# An antibody Fv against the single-stranded DNA-binding protein of Fructobacillus fructosus

The starting design is an antibody Fv that straddles a helix and a strand of the single-stranded DNA-binding protein from Fructobacillus fructosus. All structures and binding effects described here are computational predictions, not laboratory measurements.

Target sequence: MINRVVLTGRLTKDVEVRYTQSGVAVGSFNLAVQRPFKDANGERESDFINAVIWRKAAENFANFTGKGALVAIEGRLQTRN

Starting design: VH: QVQLTESGPGLVAPSQSLSITCTVSGFSITGQKMHWVRQPPGKGLEWLVVILNDRNIDYNSALKSRLSISKDNSKSQVFLKMNSLQTDDTAMYYCARELAIAYWGQGTTLTVSS VL: DIELTQSPATLSVTPGDSVSLSCRASQSVKQQLHWYQQKSHESPRLLIKYAFVLESGIPSRFSGSGSGTDFTLSINSVETEDFGMYFCQQNYEYPYTFGGGTKLEIK

Structure prediction before any mutation:
Amino acid sequence: MINRVVLTGRLTKDVEVRYTQSGVAVGSFNLAVQRPFKDANGERESDFINAVIWRKAAENFANFTGKGALVAIEGRLQTRN
Amino acid sequence: QVQLTESGPGLVAPSQSLSITCTVSGFSITGQKMHWVRQPPGKGLEWLVVILNDRNIDYNSALKSRLSISKDNSKSQVFLKMNSLQTDDTAMYYCARELAIAYWGQGTTLTVSS
Amino acid sequence: DIELTQSPATLSVTPGDSVSLSCRASQSVKQQLHWYQQKSHESPRLLIKYAFVLESGIPSRFSGSGSGTDFTLSINSVETEDFGMYFCQQNYEYPYTFGGGTKLEIK
Repeated sequence: MINRVVLTGRLTKDVEVRYTQSGVAVGSFNLAVQRPFKDANGERESDFINAVIWRKAAENFANFTGKGALVAIEGRLQTRN
Repeated sequence: QVQLTESGPGLVAPSQSLSITCTVSGFSITGQKMHWVRQPPGKGLEWLVVILNDRNIDYNSALKSRLSISKDNSKSQVFLKMNSLQTDDTAMYYCARELAIAYWGQGTTLTVSS
Repeated sequence: DIELTQSPATLSVTPGDSVSLSCRASQSVKQQLHWYQQKSHESPRLLIKYAFVLESGIPSRFSGSGSGTDFTLSINSVETEDFGMYFCQQNYEYPYTFGGGTKLEIK
């Protein structure tokens, strides 16, 4: 079944890297995605999306980005409690 | 292979400014976070600043008013400037690459004395 | 700022002993705690990243554990080349900070 998300936004902080017990890199980050419309005050609100990136891509992403960086991501949507 | 080499003035009088250059070989500094860290003689390490690019810089807040950093990706160089030097700024100054700061330069000694 | 407190300040040991060095953070840094070795007149050398991940080229007698605020670097069977200074460092939030260090010296 199709599950694909494509977002452009700015990192709200540096990517948080951690490693699993088996040595796999995991990058956690939060993306501010500006809404396409203005509110009653003329301001554009943002949606704040938590995302996870794995393995070498996590290390690379953390190394070449930082807070405020404009990035594009493609992935799949997951829910968590 | 991977090398980071700091060069600076060595000895500077109080109230003067420091300019140090880190020259990098073995990897591209484009898109790489680069750090400056100092170590006073016989003491611990103090992180100063990180630069990813001219829009993404984070300074140690205690030193922010005196520090500036820039990098020239085409020359593989990172530049640190510190104003209003005092004797307690005497230290070894290191440049380093991001990701748990795995690659460090050899350091350059700065002595601030009259 | 996140303060890192290392203990003990000095460890005097004989080669072959096993030792543990402590680093305590003033607030949680999750796994973003790293360990460095520094010998006299040398640059710091990364040993352990992200609390427990051994850096490439580092001997397996080094290991790390902990998360949150309490972290340990262990050296199983200390060798003569292991004497020197050991620092912990956090990169959880700016400014990045280092511990004051533990000196590992020959008894």

Numbering is sequential along each chain. Binder residues are marked VH or VL, and unmarked residues belong to the target.

VH covers the helix and the following loop. VH Leu99 rests against Glu59 and Asn63, VH Leu52 against Phe64 and Thr65, and VH Asn56 hydrogen-bonds to the Lys67 backbone. VH Lys33 forms a salt bridge with Asp14 and bonds to the backbone of Ala62 and Thr65. Along the strand, VL Lys30 pairs with Glu16, and VL Tyr50 lies across Val17 and Tyr19.

## The strand and the neighbouring helix

In round 1, the variant with aspartate in place of VH Gly31 and glutamine in place of VL Tyr50 has far lower predicted affinity than its parent, the best design so far. The glycine grazes Asn63 and Phe64, while the tyrosine covers Val17 and Tyr19. The variant cannot be placed reliably, so lost aromatic packing is only a possible cause.

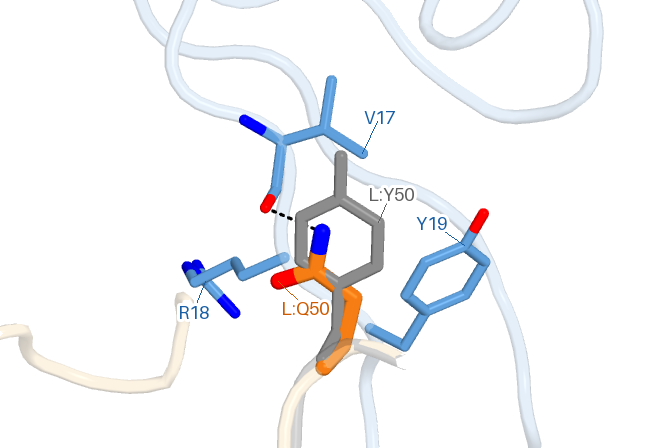
Glutamine (orange) in place of VL Tyr50 (gray), with target Val17, Arg18 and Tyr19 (blue). Here and below, any dashes link polar atoms that lie close in one sampled model; the text counts only contacts that most of the models share.

Round 2 puts proline in place of VH Leu52, tyrosine in place of VL Gln32 and isoleucine in place of VL Tyr92, and the predicted hold is looser. In the parent, the leucine meets Phe64 and Thr65, and both VL residues skim Glu16. No dependable model of the variant shows which change matters.

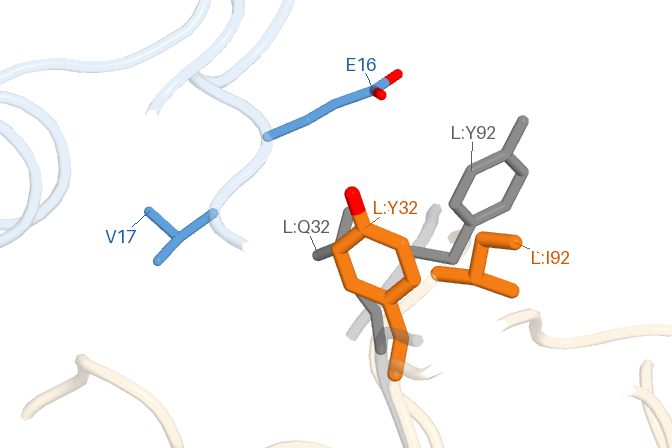
Tyrosine and isoleucine in place of VL Gln32 and VL Tyr92, near Glu16 and Val17.

With tryptophan in place of VL Val53 and glutamate in place of VL Tyr96, the round 3 binder is predicted to bind worse. Its position is uncertain, but tryptophan may crowd Tyr19, which the valine touches, and glutamate may repel nearby Asp14.

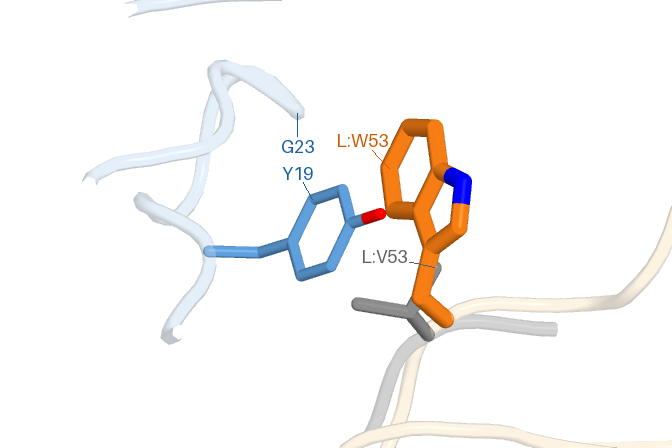
Tryptophan in place of VL Val53, near Tyr19 and Gly23.

The round 4 variant, with arginine in place of VH Gln32, alanine in place of VH Leu99 and leucine in place of VL Val53, has higher predicted affinity and becomes the parent. Arginine lies against Phe64, whereas glutamine only brushes Asn63. Alanine gives up the packing on Glu59 and Asn63, and the new leucine keeps contact with Tyr19. Better coverage of Phe64 or less bulk against the helix could each contribute.

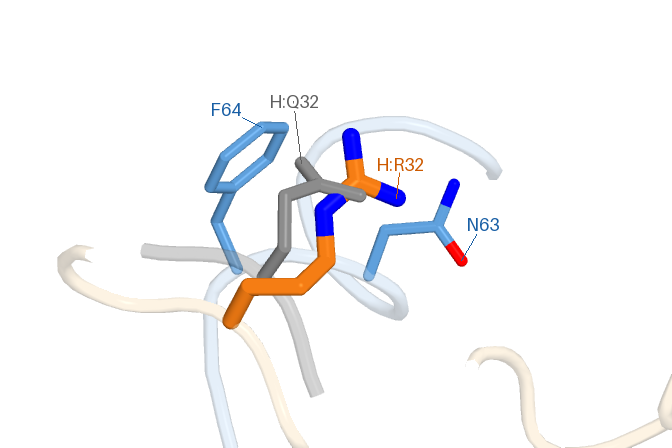
Arginine in place of VH Gln32, near Asn63 and Phe64.

Round 5 introduces glutamate in place of VH Asp58, isoleucine in place of VL Tyr50 and glutamine in place of VL Tyr92, and the modelled hold is far looser. Of the replaced residues, only VL Tyr50 makes substantial contact. Branched isoleucine may imitate its flat ring poorly, although the new contacts are unresolved.

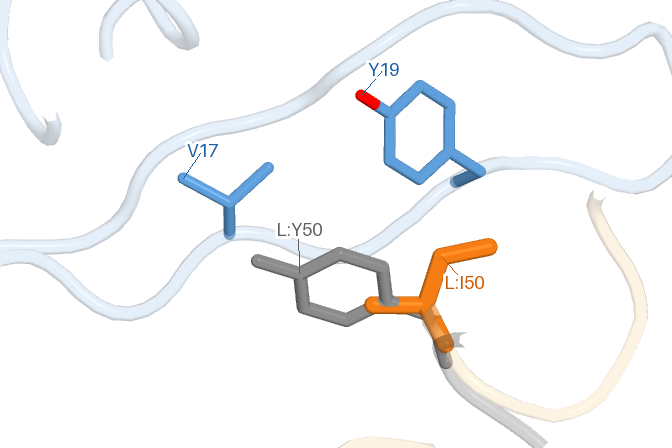
Isoleucine in place of VL Tyr50, near Val17 and Tyr19.

As for serine in place of VH Glu98 and methionine in place of VL Tyr50, in round 6, the binder is expected to bind far worse. The glutamate scarcely reaches Asn63, so suspicion again falls on the missing ring, though no trustworthy complex emerges to confirm it.

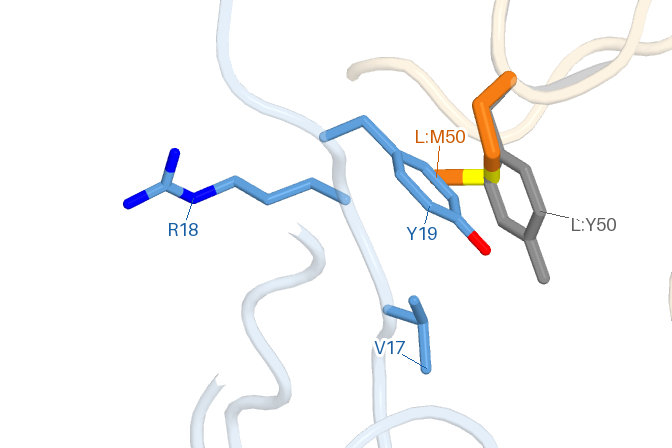
Methionine in place of VL Tyr50, near Val17, Arg18 and Tyr19.

## The helix end and its adjoining loop

In round 7, asparagine in place of VH Leu52 and aspartate in place of VH Ala102 give far higher predicted affinity, and both are carried forward. Asparagine preserves the packing on Thr65 and adds a hydrogen bond to the Asn63 backbone. VH Lys33 also gains a backbone bond with Asn63, and VH Asn56 with Gly66. Helix ends expose carbonyls that suit an amide donor, making asparagine the likelier contributor. Neither residue at VH 102 makes lasting contact, but an indirect effect remains possible.

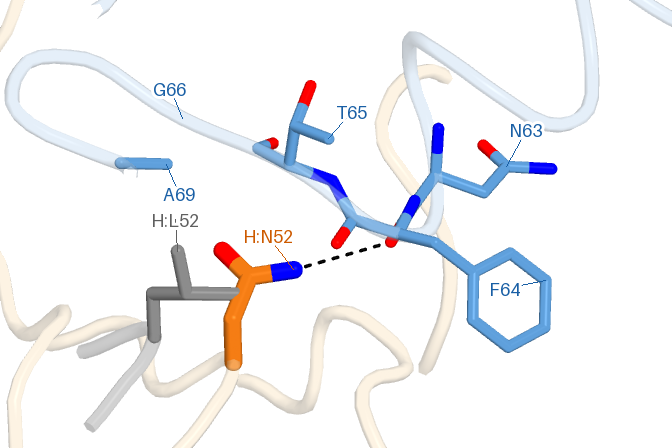
Asparagine in place of VH Leu52, near Asn63, Phe64 and Thr65.

Round 8 puts leucine in place of VH Gly31 and threonine in place of VH Asn56, and the computed hold is far looser. Leucine gains packing on Phe64, but threonine loses the bonds to the Gly66 and Lys67 backbone, perhaps for lack of reach. VH Arg32 also leaves Phe64, and VH Asn52 loses its bond to Asn63.

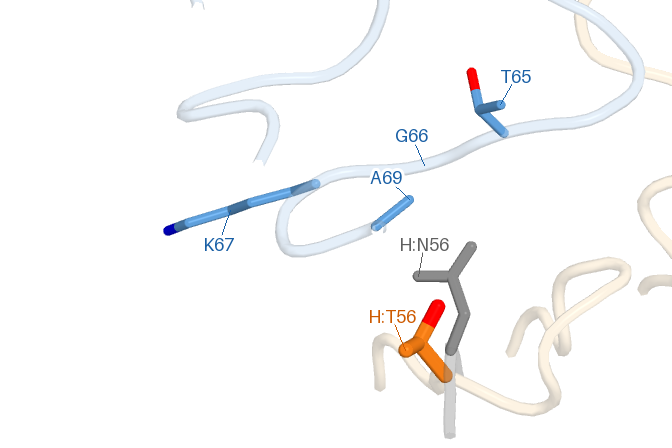
Threonine in place of VH Asn56, near Gly66, Lys67 and Ala69.

With leucine in place of VH Arg32, glycine in place of VH Asn52 and valine in place of VL Leu53, the round 9 binder is predicted to bind about as well as the parent, which is retained. Leucine covers Asn63 as well as Phe64, valine still meets Tyr19, and VL Gln32 gains a bond to the Val17 backbone. The gains may offset glycine's loss of contact with Asn63 and Thr65.

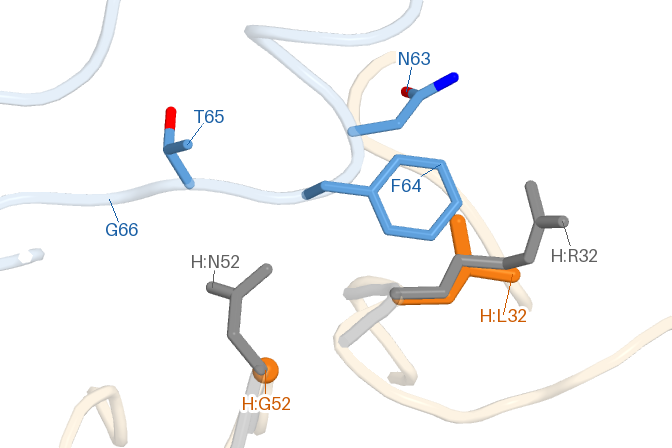
Leucine and glycine in place of VH Arg32 and VH Asn52, near Asn63 through Gly66.

The round 10 variant, with histidine in place of VH Asp58 and asparagine in place of VH Glu98, has higher predicted affinity and becomes the parent. The aspartate sits near the similarly charged Asp14, whereas histidine leans on Lys67 and bonds to its backbone. Asparagine keeps glutamate's hydrogen bond and packing with Asn63. Elsewhere, VL Tyr92 gains a bond to Lys13, and VL Gln32 to the Val17 backbone. Relief of repulsion plausibly helps, but neither mutation is tested alone.

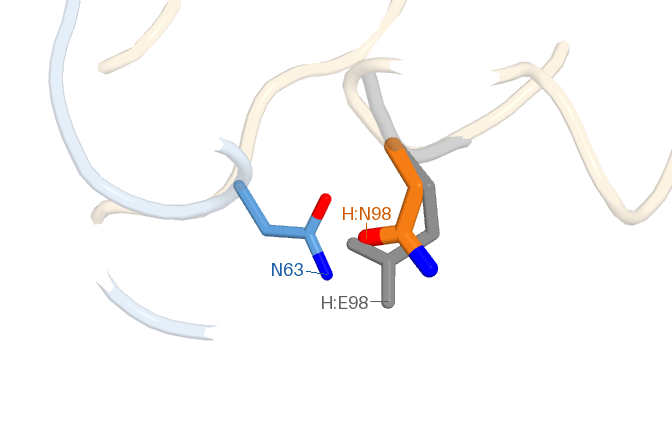
Asparagine in place of VH Glu98, near Asn63.

## Asp14 and the surfaces on either side

Round 11 introduces glutamine in place of VH Lys33 and isoleucine in place of VL Tyr50, and the predicted hold is far looser. The new arrangement is uncertain, but the mutations remove both the charge that pairs with Asp14 and the ring over Val17 and Tyr19. Either loss could be costly.

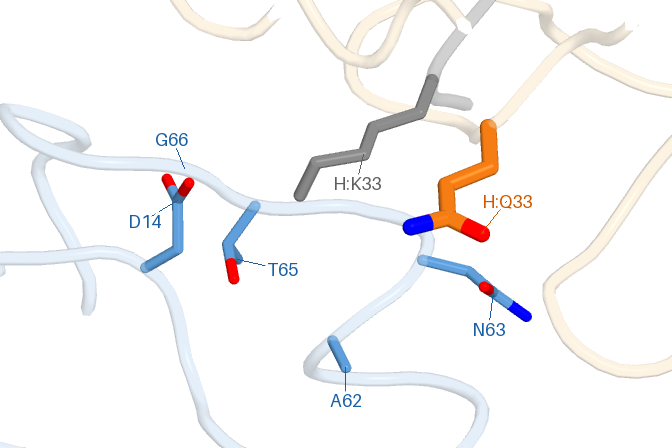
Glutamine in place of VH Lys33, near Asp14, Ala62, Asn63 and Thr65.

As for arginine in place of VL Lys49 and methionine in place of VL Tyr50, in round 12, modelled binding ends up worse. Arginine turns marginal framework contacts into a hydrogen bond with Tyr19 and a salt bridge with Glu59, and methionine still touches Val17 and Tyr19. However, other VL residues lose contacts with Lys13, Asp14 and Glu16, suggesting an unfavorable shift in how VL sits.

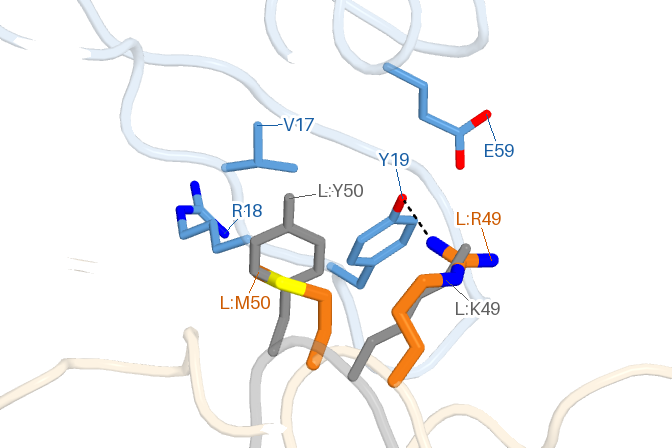
Arginine and methionine in place of VL Lys49 and VL Tyr50, near Val17, Tyr19 and Glu59.

In round 13, serine in place of VH Asn56 and phenylalanine in place of VL Tyr92 give lower predicted affinity. Serine, like threonine earlier, fails to keep the bonds to the Gly66 and Lys67 backbone. Phenylalanine stays against Glu16 but lacks the hydroxyl for bonding to Lys13. Both losses may contribute.

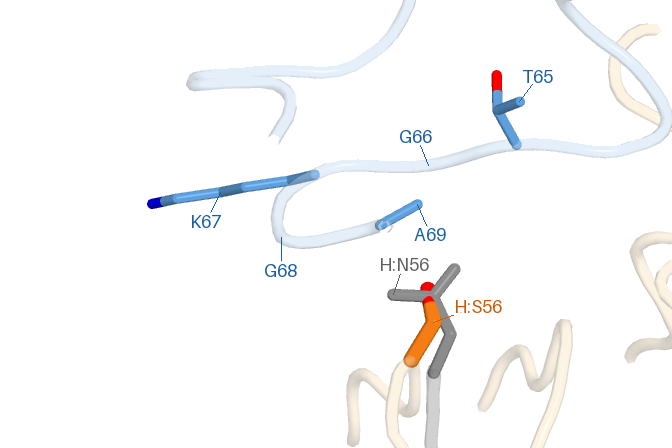
Serine in place of VH Asn56, near Gly66, Lys67 and Ala69.

Round 14 puts methionine in place of VH Arg32 and valine in place of VL Leu53, leaving the computed hold about the same and the parent unchanged. The new side chains preserve packing on Phe64 and Tyr19, respectively. Together with round 9, this suggests that arginine's aliphatic stem matters more than its charge.

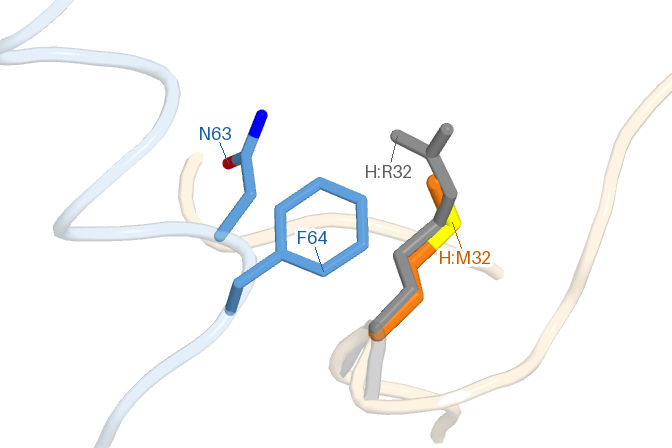
Methionine in place of VH Arg32, near Asn63 and Phe64.

With tyrosine in place of VH Arg32 and arginine in place of VL Tyr94, the round 15 binder is expected to bind far worse. The new tyrosine only skims Phe64. Arginine replaces a hydrogen bond and packing at Asp14 with a salt bridge, but VH Lys33 loses its own, possibly because the cations compete for the carboxylate.

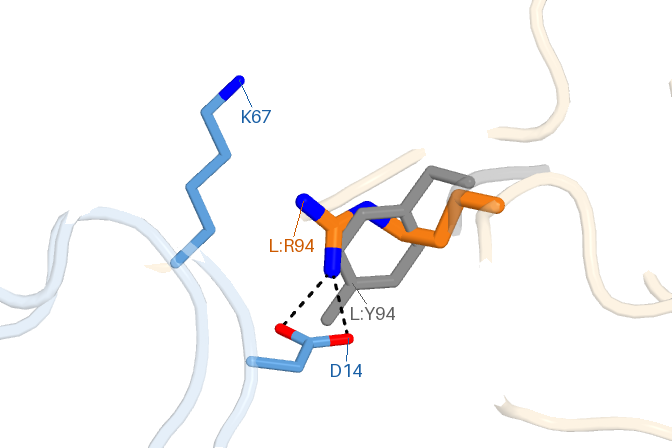
Arginine in place of VL Tyr94, near Asp14 and Lys67.

The round 16 variant, with glutamine in place of VH Arg32 and leucine in place of VH Ala99, has far lower predicted affinity. Both mutations restore starting residues. Glutamine still meets Phe64, but leucine loses alanine's fit against Ala62, and VH Lys33 releases Asp14 and Ala62. Leucine's bulk may displace the lysine, although the paired mutations leave this unproven.

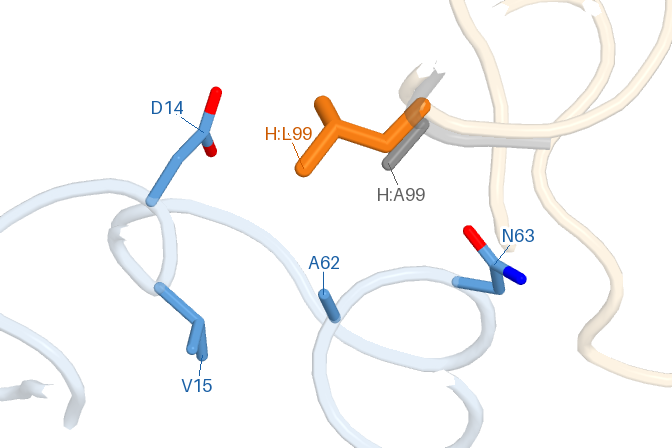
Leucine in place of VH Ala99, near Asp14, Val15, Ala62 and Asn63.

## The interface as a whole

The best design comes from round 10. Its interface is modelled with confidence, and it is predicted to bind far better than the start. It carries VH Arg32, VH Asn52, VH His58, VH Asn98, VH Ala99, VH Asp102 and VL Leu53.

Final design: VH: QVQLTESGPGLVAPSQSLSITCTVSGFSITGRKMHWVRQPPGKGLEWLVVINNDRNIHYNSALKSRLSISKDNSKSQVFLKMNSLQTDDTAMYYCARNAAIDYWGQGTTLTVSS VL: DIELTQSPATLSVTPGDSVSLSCRASQSVKQQLHWYQQKSHESPRLLIKYAFLLESGIPSRFSGSGSGTDFTLSINSVETEDFGMYFCQQNYEYPYTFGGGTKLEIK

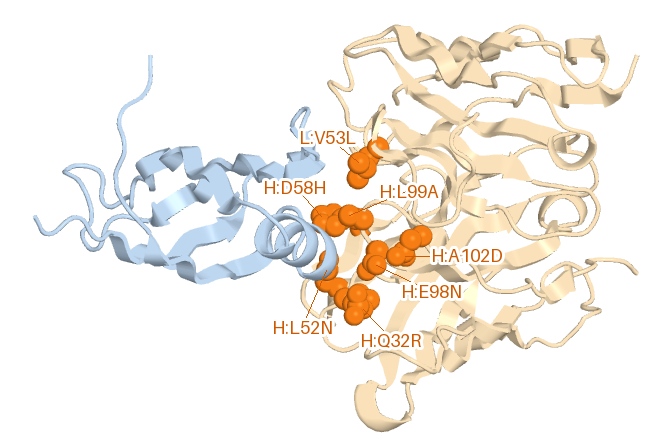
The final complex, with the target pale blue, the binder pale orange and side chains that differ from the start as orange spheres.

The predictions favor lysine at VH 33, linking Asp14 to the helix end, and hydrogen-bonding side chains along the target's exposed backbone: asparagine at VH 56, histidine at VH 58 and, less strictly, asparagine at VH 52. Against the helix, they favor asparagine at VH 98, small alanine at VH 99, and arginine, leucine or methionine at VH 32 to cover Phe64.

In VL, they favor tyrosine at position 50 over Val17 and Tyr19, valine or leucine at 53, and tyrosines at 92, 94 and 96 for bonding to Lys13 and Asp14. Every variant lacking VL Tyr50 is predicted to bind worse, although each also carries other mutations. With the same caution, the predictions argue against short hydroxyl side chains at VH 56, bulk at VH 99, acidic residues near Asp14, and a competing cation at VL 94.